The target is the DUF982 domain-containing protein from Bosea caraganae.

Target sequence: MPMFWFSPAVKVETGTASRGYAVTNVQRAADFLLSWKHLGGPKWKLAAQACIRCLQGEIPPEDVRAPFEDAAREAGKLVEY

Starting minibinder sequence: DAKAIKKLIKKVDKAYLKAMAKIMKKFKKAFDGDDENGDKLRKILAEAVKAYKKYKEEMKKLKKELKKLAKQ

Predicted structure:
């Protein structure tokens, strides 16, 4: 089954690893969005929209990366170097 | 019959795209509405992920059946 892949990866906190988890596809990005509790901020909403638009076939997976990165930053989950 | 399975794959694909269009319509309405904390949007995103996972499993089964017939 095709995974909706994007690059470069967006690294996010998992609570267990200092380096984080490297997110490279839309399904995994959506799973993380759903895992972050009490996060209905504007960036979260845009990332969720992008995920659904991609799963529907409206936009390419490459277009999900930036909104997802923004949402991770908003939630305090983005791993930056 | 490989032809029948290929036709069913097309039907599953079409059903998925139709379900996702309905989900996106609900999402847009909730996005523009008074769901400020995102509770409705969260439920709709979960619905979309569930629909995709179901679609993946159905397609996996059908492609496995195609492979099985190709060995005969």
């Amino acid at each position: 089954m095709p995974m909706f892949w994007f690059s470069p990866a967006v690294k996010v906190e998992t609570g267990t690893a200092s380096r984080g988890y490297a997110v490279t596809n839309v399904q995994r990005a959506a799973d993380f969005l759903l895992s972050w509790k009490h996060l209905g901020g504007p960036k979260w909403k845009l990332a969720a929209q992008a995920c659904i638009r991609c799963l529907q076939g409206e936009i390419p997976p490459e277009d999900v990366r930036a909104p997802f990165e923004d949402a991770a930053r908003e939630a305090g989950k983005l791993v930056e170097y | 019959d490989a032809k029948a399975i290929k036709k069913l794959i097309k039907k599953v694909d079409k059903a998925y795209l139709k379900a996702m269009a309905k989900i996106m319509k609900k999402f847009k309405k909730a996005f523009d509405g008074d769901d400020e904390n995102g509770d409705k949007l969260r439920k709709i995103l979960a619905e979309a992920v569930k629909a995709y996972k179901k679609y993946k499993e159905e397609m996996k089964k059908l492609k496995k059946e195609l492979k099985k017939l190709a060995k005969q």

Every structure and binding outcome described here is a computational prediction, not a measurement.

## Mutant 1: M20F and L41S

In the starting design, our first incumbent, binder M20 rests on target L55 and Q56, and binder L41 on target K45. Do M20F and L41S together impair binding?

Yes, predicted binding is impaired, so both changes are dropped. F20 keeps the methionine's partners and adds target I52, while S41 touches target W44 instead of K45. Elsewhere, binder A48 leaves target I52, and binder K53 and K56 lose target Q27. The bulky ring or the small serine may shift how the binder sits.

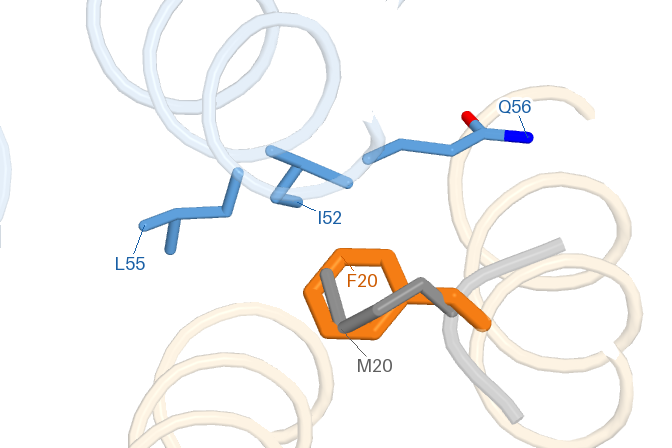
M20F beside target I52, L55 and Q56, with the old side chain gray, the new one orange and target residues blue. In every panel, a dashed line is a polar contact in that particular model; the text goes by what most predictions agree on, which may be fewer bonds.

## Mutant 2: L45E

Binder L45, on the second helix, nestles among target L33, L34, W44, A48 and I52. Could L45E cost the binder some of its grip?

Yes, the modelled grip loosens drastically, and the incumbent stands. The mutant cannot be placed reliably on the target. The likely reason is that burying a charge among hydrophobic side chains strips away its water and offers nothing in return.

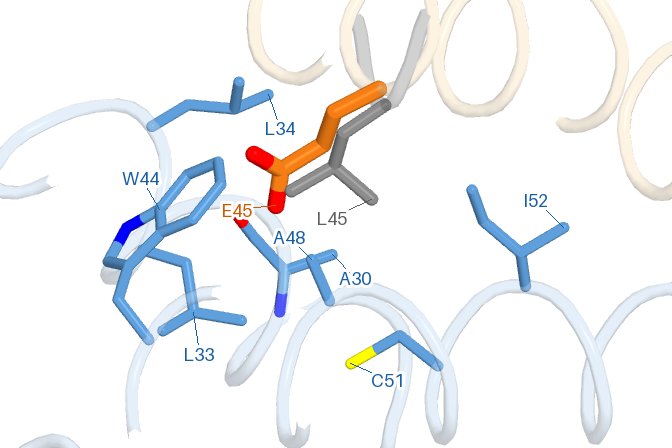
L45E laid onto the incumbent's pose, among target L33, L34, W44, A48 and I52.

## Mutant 3: Y52F

Binder Y52 lies against target F4, Q27 and L55 and hydrogen-bonds to the backbone of target P2. Would you expect Y52F to improve or spoil binding?

It seems to do neither in the prediction, so tyrosine stays. F52 loses the hydrogen bond but preserves the ring's packing, which suggests that the hydroxyl adds little.

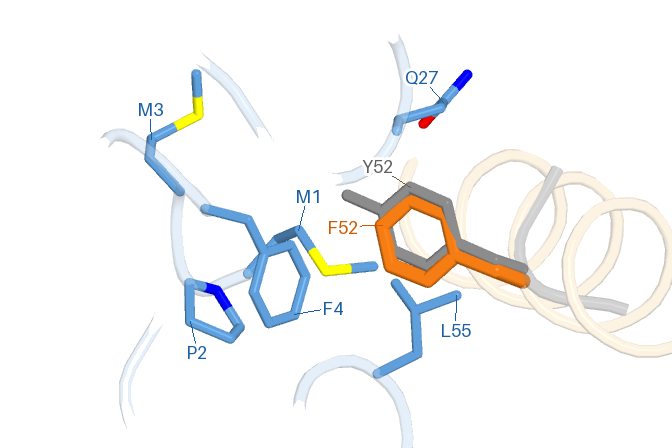
Y52F with target P2, F4, Q27 and L55.

## Mutant 4: Y52R and K63P

Farther along the helix that carries Y52, binder K63 only grazes target M1. Do Y52R and K63P impair binding?

No, predicted binding is left intact, though without a gain neither change is kept. R52 still bonds to the backbone of target P2 and meets F4 and L55, so its long side chain may stand in for the ring. P63 has no lasting contact, and binder K53 loses its salt bridge to target D31.

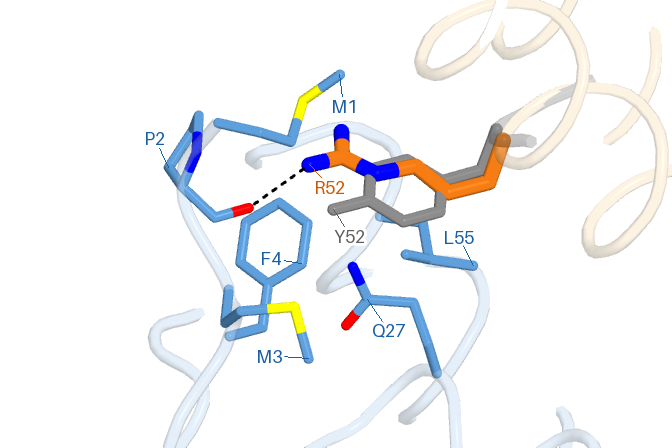
Y52R with target P2, F4, Q27 and L55.

## Mutant 5: L45N and K56A

Binder L45 fills the hydrophobic patch around target W44, while binder K56 touches target M1 and hydrogen-bonds to target Q27. Could L45N with K56A loosen the grip?

Yes, the predicted grip is far weaker, no dependable pose emerges, and both changes are discarded. Their effects cannot be separated, but the resemblance to L45E suggests that even an uncharged polar group suits this patch poorly.

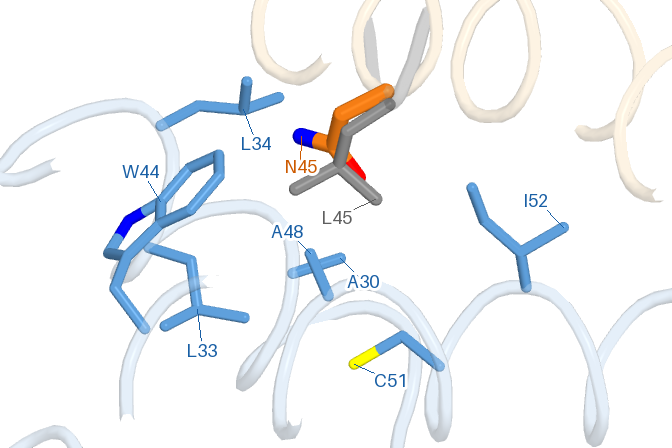
L45N laid onto the incumbent's pose, among target L33, L34, W44, A48 and I52.

## Mutant 6: M20T

From the first helix, binder M20 reaches target L55 and Q56. Does M20T tend to improve or spoil binding?

It tends to spoil predicted binding, so methionine stays. T20 retains target Q56 but loses L55, and the binder's hydrogen bonds to target P2 and Q27 disappear. Threonine is probably too short and polar to cover the leucine.

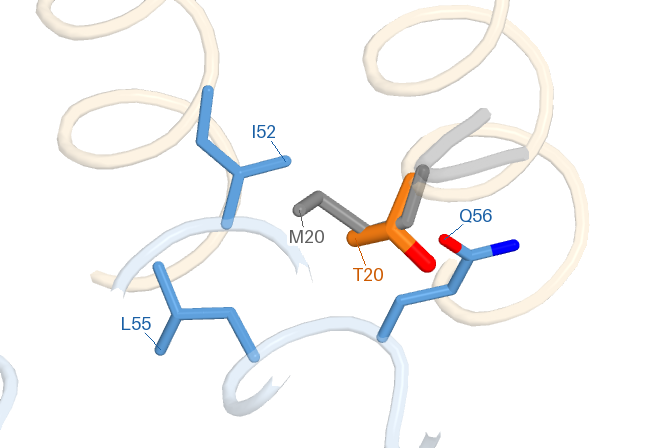
M20T near target I52, L55 and Q56.

## Mutant 7: Y52F and Y55M

Both binder tyrosines face the start of the target chain, Y52 at P2 and F4, and Y55 at M1. Do Y52F and Y55M impair binding?

No, computed binding is about the same, and the incumbent remains. F52 packs as the tyrosine does, without the hydrogen bond, while M55 finds no stable partner. The contact between binder Y55 and target M1 appears dispensable here.

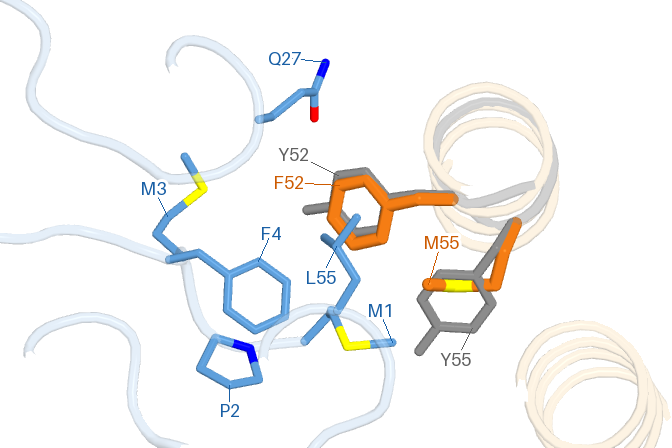
Y52F and Y55M with target M1, P2, F4, Q27 and L55.

## Mutant 8: Y16K and Y52M

Binder Y16 hydrogen-bonds to the backbone of target L55, a residue that binder Y52 also leans on. Could Y16K and Y52M cost some grip?

Yes, the modelled grip loosens, and neither is kept. K16 merely brushes target L55, and M52 holds target F4 and L55 but gives up P2 and Q27. Binder K53 and K56 also lose their polar links. Since position 52 tolerates other replacements, losing Y16 is the likelier cause, though this pair cannot prove it.

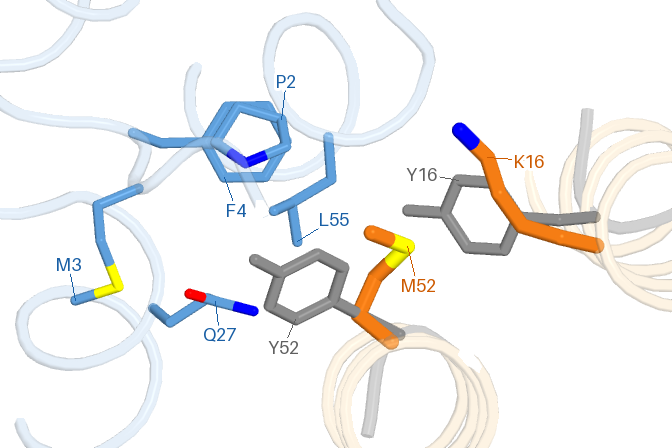
Y52M and Y16K with target P2, F4, Q27 and L55.

## Mutant 9: V12T and F31L

Binder V12 has no regular contact with the target, whereas binder F31 spreads over target K45, L46 and Q49. Would you say V12T with F31L improves or spoils binding?

The pair is predicted to do neither and is set aside. T12 remains uninvolved, L31 reaches only target K45, and binder D35 loses its backbone hydrogen bond to that lysine. New packing by binder M24 on target Q49 and binder L41 on target W44 may compensate.

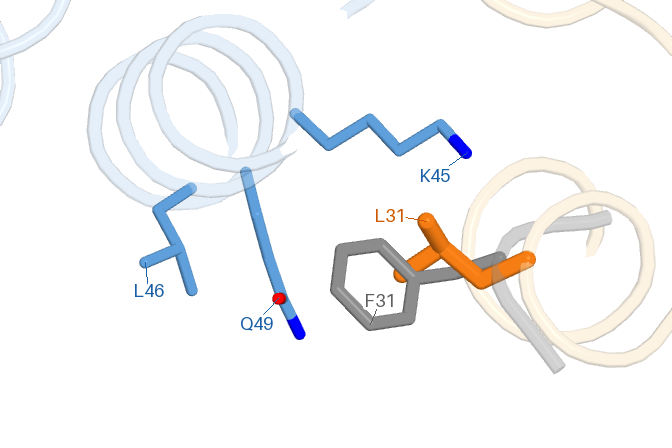
F31L beside target K45, L46 and Q49.

## Mutant 10: L69A

Binder L69 sits near the end of the second helix, with no consistent target partner. Does L69A impair binding?

No, predicted binding is left intact, and the incumbent is unchanged. A69 is likewise outside the interface, which probably explains the result. Binder F31 slips off target L46 and binder Y52 loses its hydrogen bond, at no evident cost.

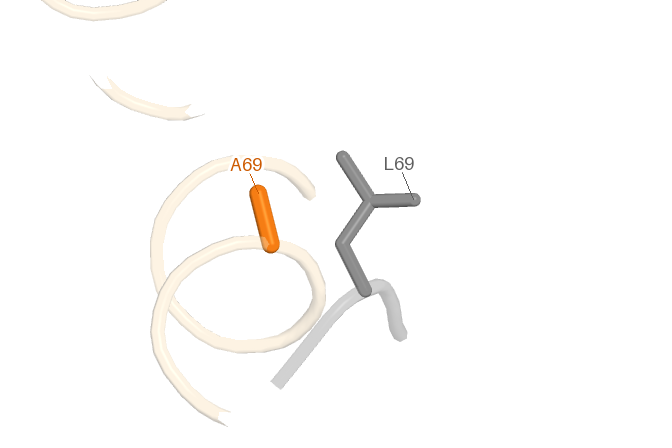
L69A, with no target residue close enough to draw.

## Mutant 11: V12T and N37G

Binder N37, in the loop between the helices, skims target G40, while binder V12 lies outside the interface. Could V12T and N37G weaken the grip?

No, the computed grip stays as before, and neither is adopted. T12 still has no partner, and G37 only skims target L39 and G40. Neither original side chain seems to supply much binding.

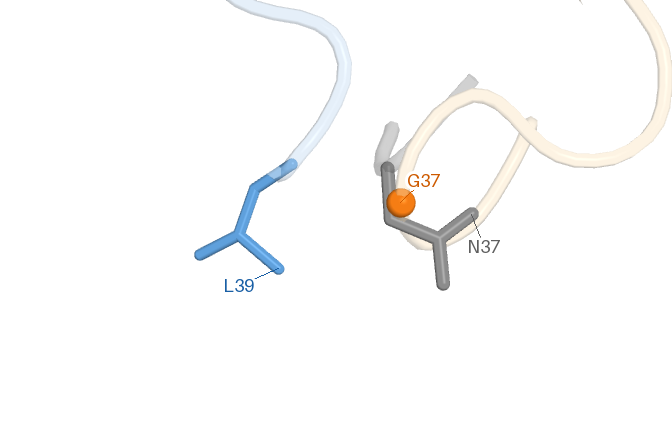
N37G near target L39.

## Mutant 12: F31L

Binder F31 covers target K45, L46 and Q49. Taken alone, does F31L tend to improve or spoil binding?

It seems to do neither in the model, so phenylalanine stays. As in mutant 9, L31 keeps only target K45, binder D35 loses its hydrogen bond, and binder L41 gains target W44. A smaller hydrophobic side chain apparently suffices.

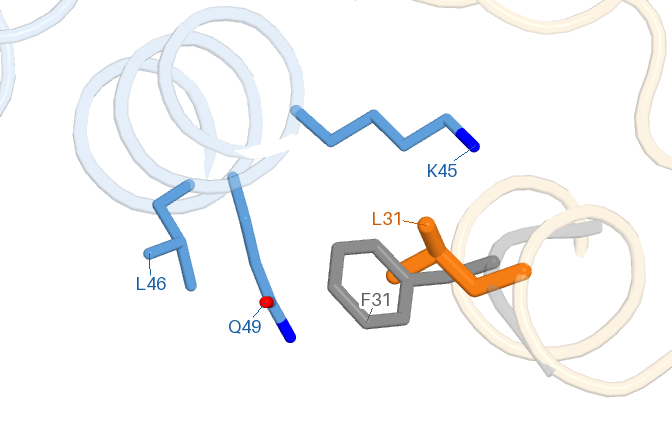
F31L with target K45, L46 and Q49.

## Mutant 13: K28D

Binder K28, on the first helix, makes no persistent contact with the target. Does K28D impair binding?

No, it improves predicted binding, and this mutant becomes the incumbent. D28 forms a salt bridge with target R53, although binder F31 loses target L46. Reversing the charge probably turns repulsion from the arginine into attraction. A position that touches nothing can still lie within reach of a useful partner.

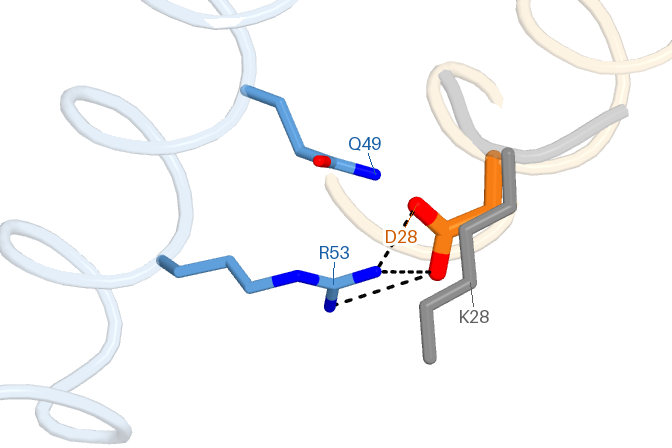
K28D with target Q49 and R53.

## Mutant 14: Y16H and Y55E

In the incumbent, now carrying D28, binder Y16 bonds to the backbone of target L55 and binder Y55 rests on target M1. Could Y16H and Y55E cost some grip?

Yes, the predicted grip loosens severely, and both tyrosines stay. H16 loses hold of the target, E55 scarcely meets target M1, and binder K53 and K56 lose target Q27. Histidine may be too short to reach the backbone. Mutants 7 and 8 point toward Y16 as the greater loss, but the new charge at 55 could also hurt.

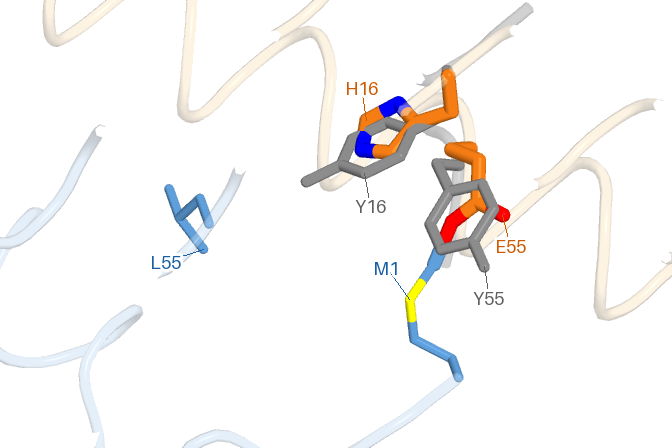
Y55E and Y16H with target M1 and L55.

## Mutant 15: F31E and A46P

Binder F31 now lies on target K45 and Q49, and binder A46 on target L34. Would you expect F31E with A46P to improve or spoil binding?

The pair tends to spoil modelled binding and is dropped. E31 makes a salt bridge to target R53, and P46 still meets target L34. However, binder M24 leaves target I52 and R53, and binder F27 trades target A48 for R53. Proline may distort the helix, or the lost ring may matter more than the new salt bridge.

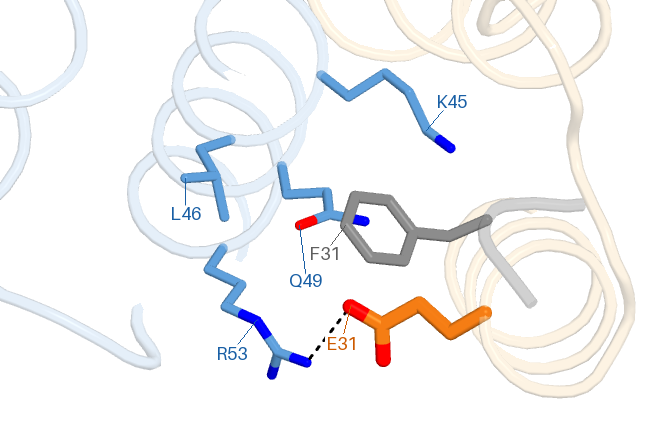
F31E with target K45, L46, Q49 and R53.

## Mutant 16: N37V

The binder's loop residue N37 makes only glancing contact with target L39 and G40. Does N37V impair binding?

No, computed binding is left intact, and the incumbent holds. V37 has no regular partner, binder R42 adds packing against target L34, and binder K56 leaves target M1. As with glycine, the side chain here seems to matter little.

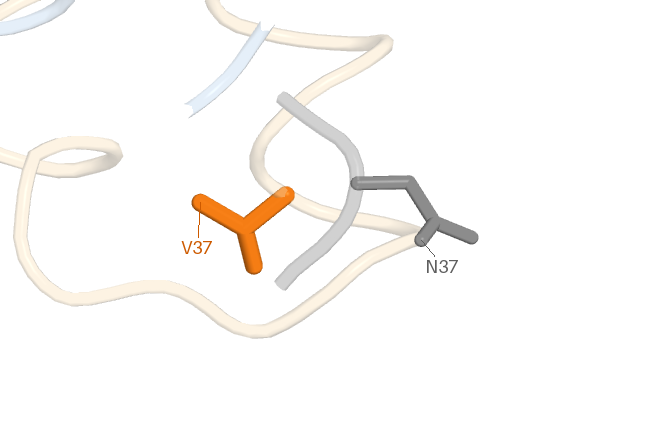
N37V, with the old binder laid onto the new pose and no target residue near enough to draw.

## Mutant 17: M20I

Binder M20 still sits against target L55 and Q56. Could M20I cost the binder some of its grip?

No, the predicted grip stays as before, and methionine is retained. I20 keeps the same partners. Isoleucine branches near the backbone just as threonine does, so the trouble with M20T is more plausibly size or polarity than branching.

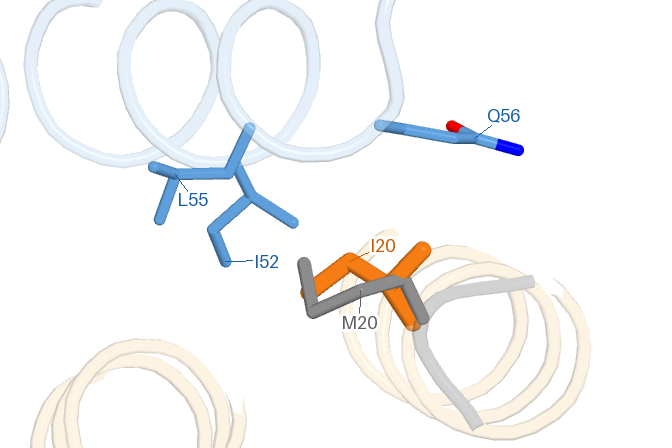
M20I near target I52, L55 and Q56.

## Mutant 18: F31L

With D28 a helical turn away, binder F31 touches target K45 and Q49. Does F31L tend to improve or spoil binding in this setting?

Again it is predicted to do neither, and it is not kept. L31 contacts only target K45, while binder D28 gains a hydrogen bond to target Q49, perhaps making up for the lost packing.

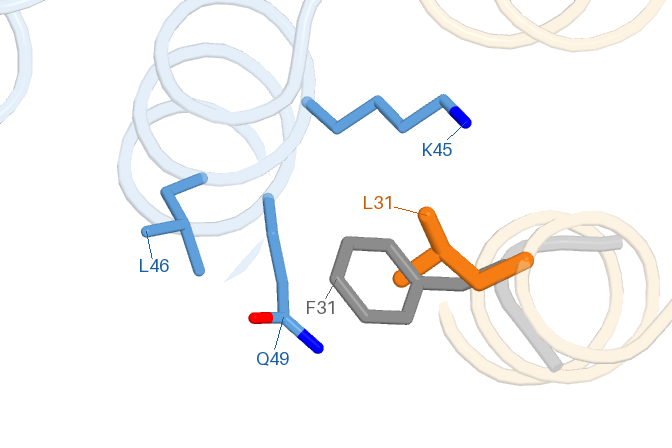
F31L next to target K45, L46 and Q49.

## Mutant 19: M24S and K56R

Binder M24 lies across target I52, R53 and Q56, while binder K56 touches target M1 and hydrogen-bonds to target Q27. Do M24S and K56R impair binding?

No, they improve predicted binding, and both enter the incumbent. S24 hydrogen-bonds to target Q56, whereas R56 only brushes target M1, M3 and Q27. Binder D28 adds a hydrogen bond to target Q49, and binder F31 regains target L46. The small serine may let the first helix settle more snugly, but neither change is tested alone, so neither can take the credit.

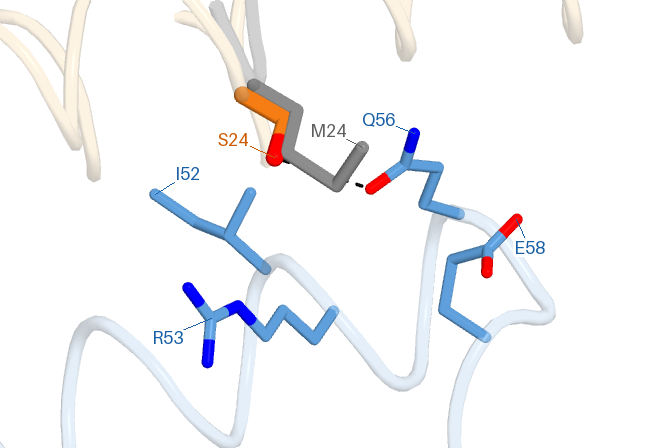
M24S with target I52, R53, Q56 and E58.

## What the target wants

The best design overall is mutant 19, which differs from the start by M24S, K28D and K56R.

Final sequence: DAKAIKKLIKKVDKAYLKAMAKISKKFDKAFDGDDENGDKLRKILAEAVKAYKKYREEMKKLKKELKKLAKQ

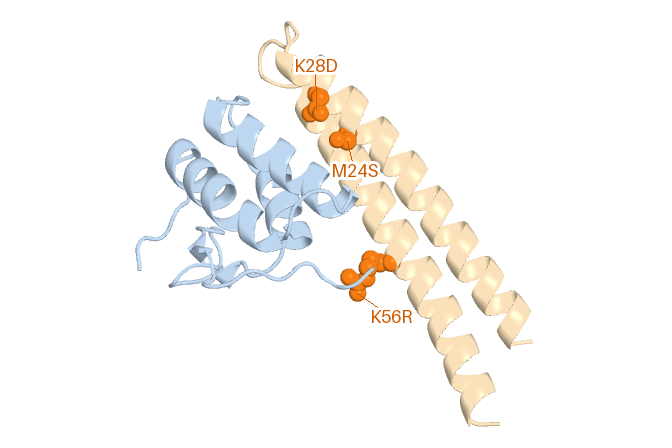
The whole final complex, with the target pale blue, the binder pale orange and the side chains changed by M24S, K28D and K56R as orange spheres.

The predictions favor a hydrophobic center, with binder L45 seated among target L33, L34, W44, A48 and I52. Binder F27, A48 and V49 extend that packing, and binder R42 bonds to the backbone of target L34 and W36, although no mutant tests these surrounding positions.

Near target L55, they favor tyrosine at binder position 16, long enough to hydrogen-bond to the backbone, though it is only ever replaced alongside another change. Binder position 20 suits a medium-sized hydrophobic residue such as methionine or isoleucine.

Along the polar edge formed by target Q49, R53 and Q56, the best-supported predicted gain is aspartate at binder position 28, opposite the arginine. Serine at 24 is favored in combination with arginine at 56. Other binder positions are more forgiving: 31 accepts phenylalanine or leucine, 52 accepts tyrosine, phenylalanine or arginine, and 12, 37, 63 and 69 tolerate the changes tried.

Above all, the predictions argue against a charged or polar residue at binder position 45 and against Y16H with Y55E. They also disfavor threonine at 20 and the pairs Y16K with Y52M, M20F with L41S, and F31E with A46P. The design they favor keeps the hydrophobic center and Y16 intact while offering matching charge and hydrogen bonds to the target's polar edge.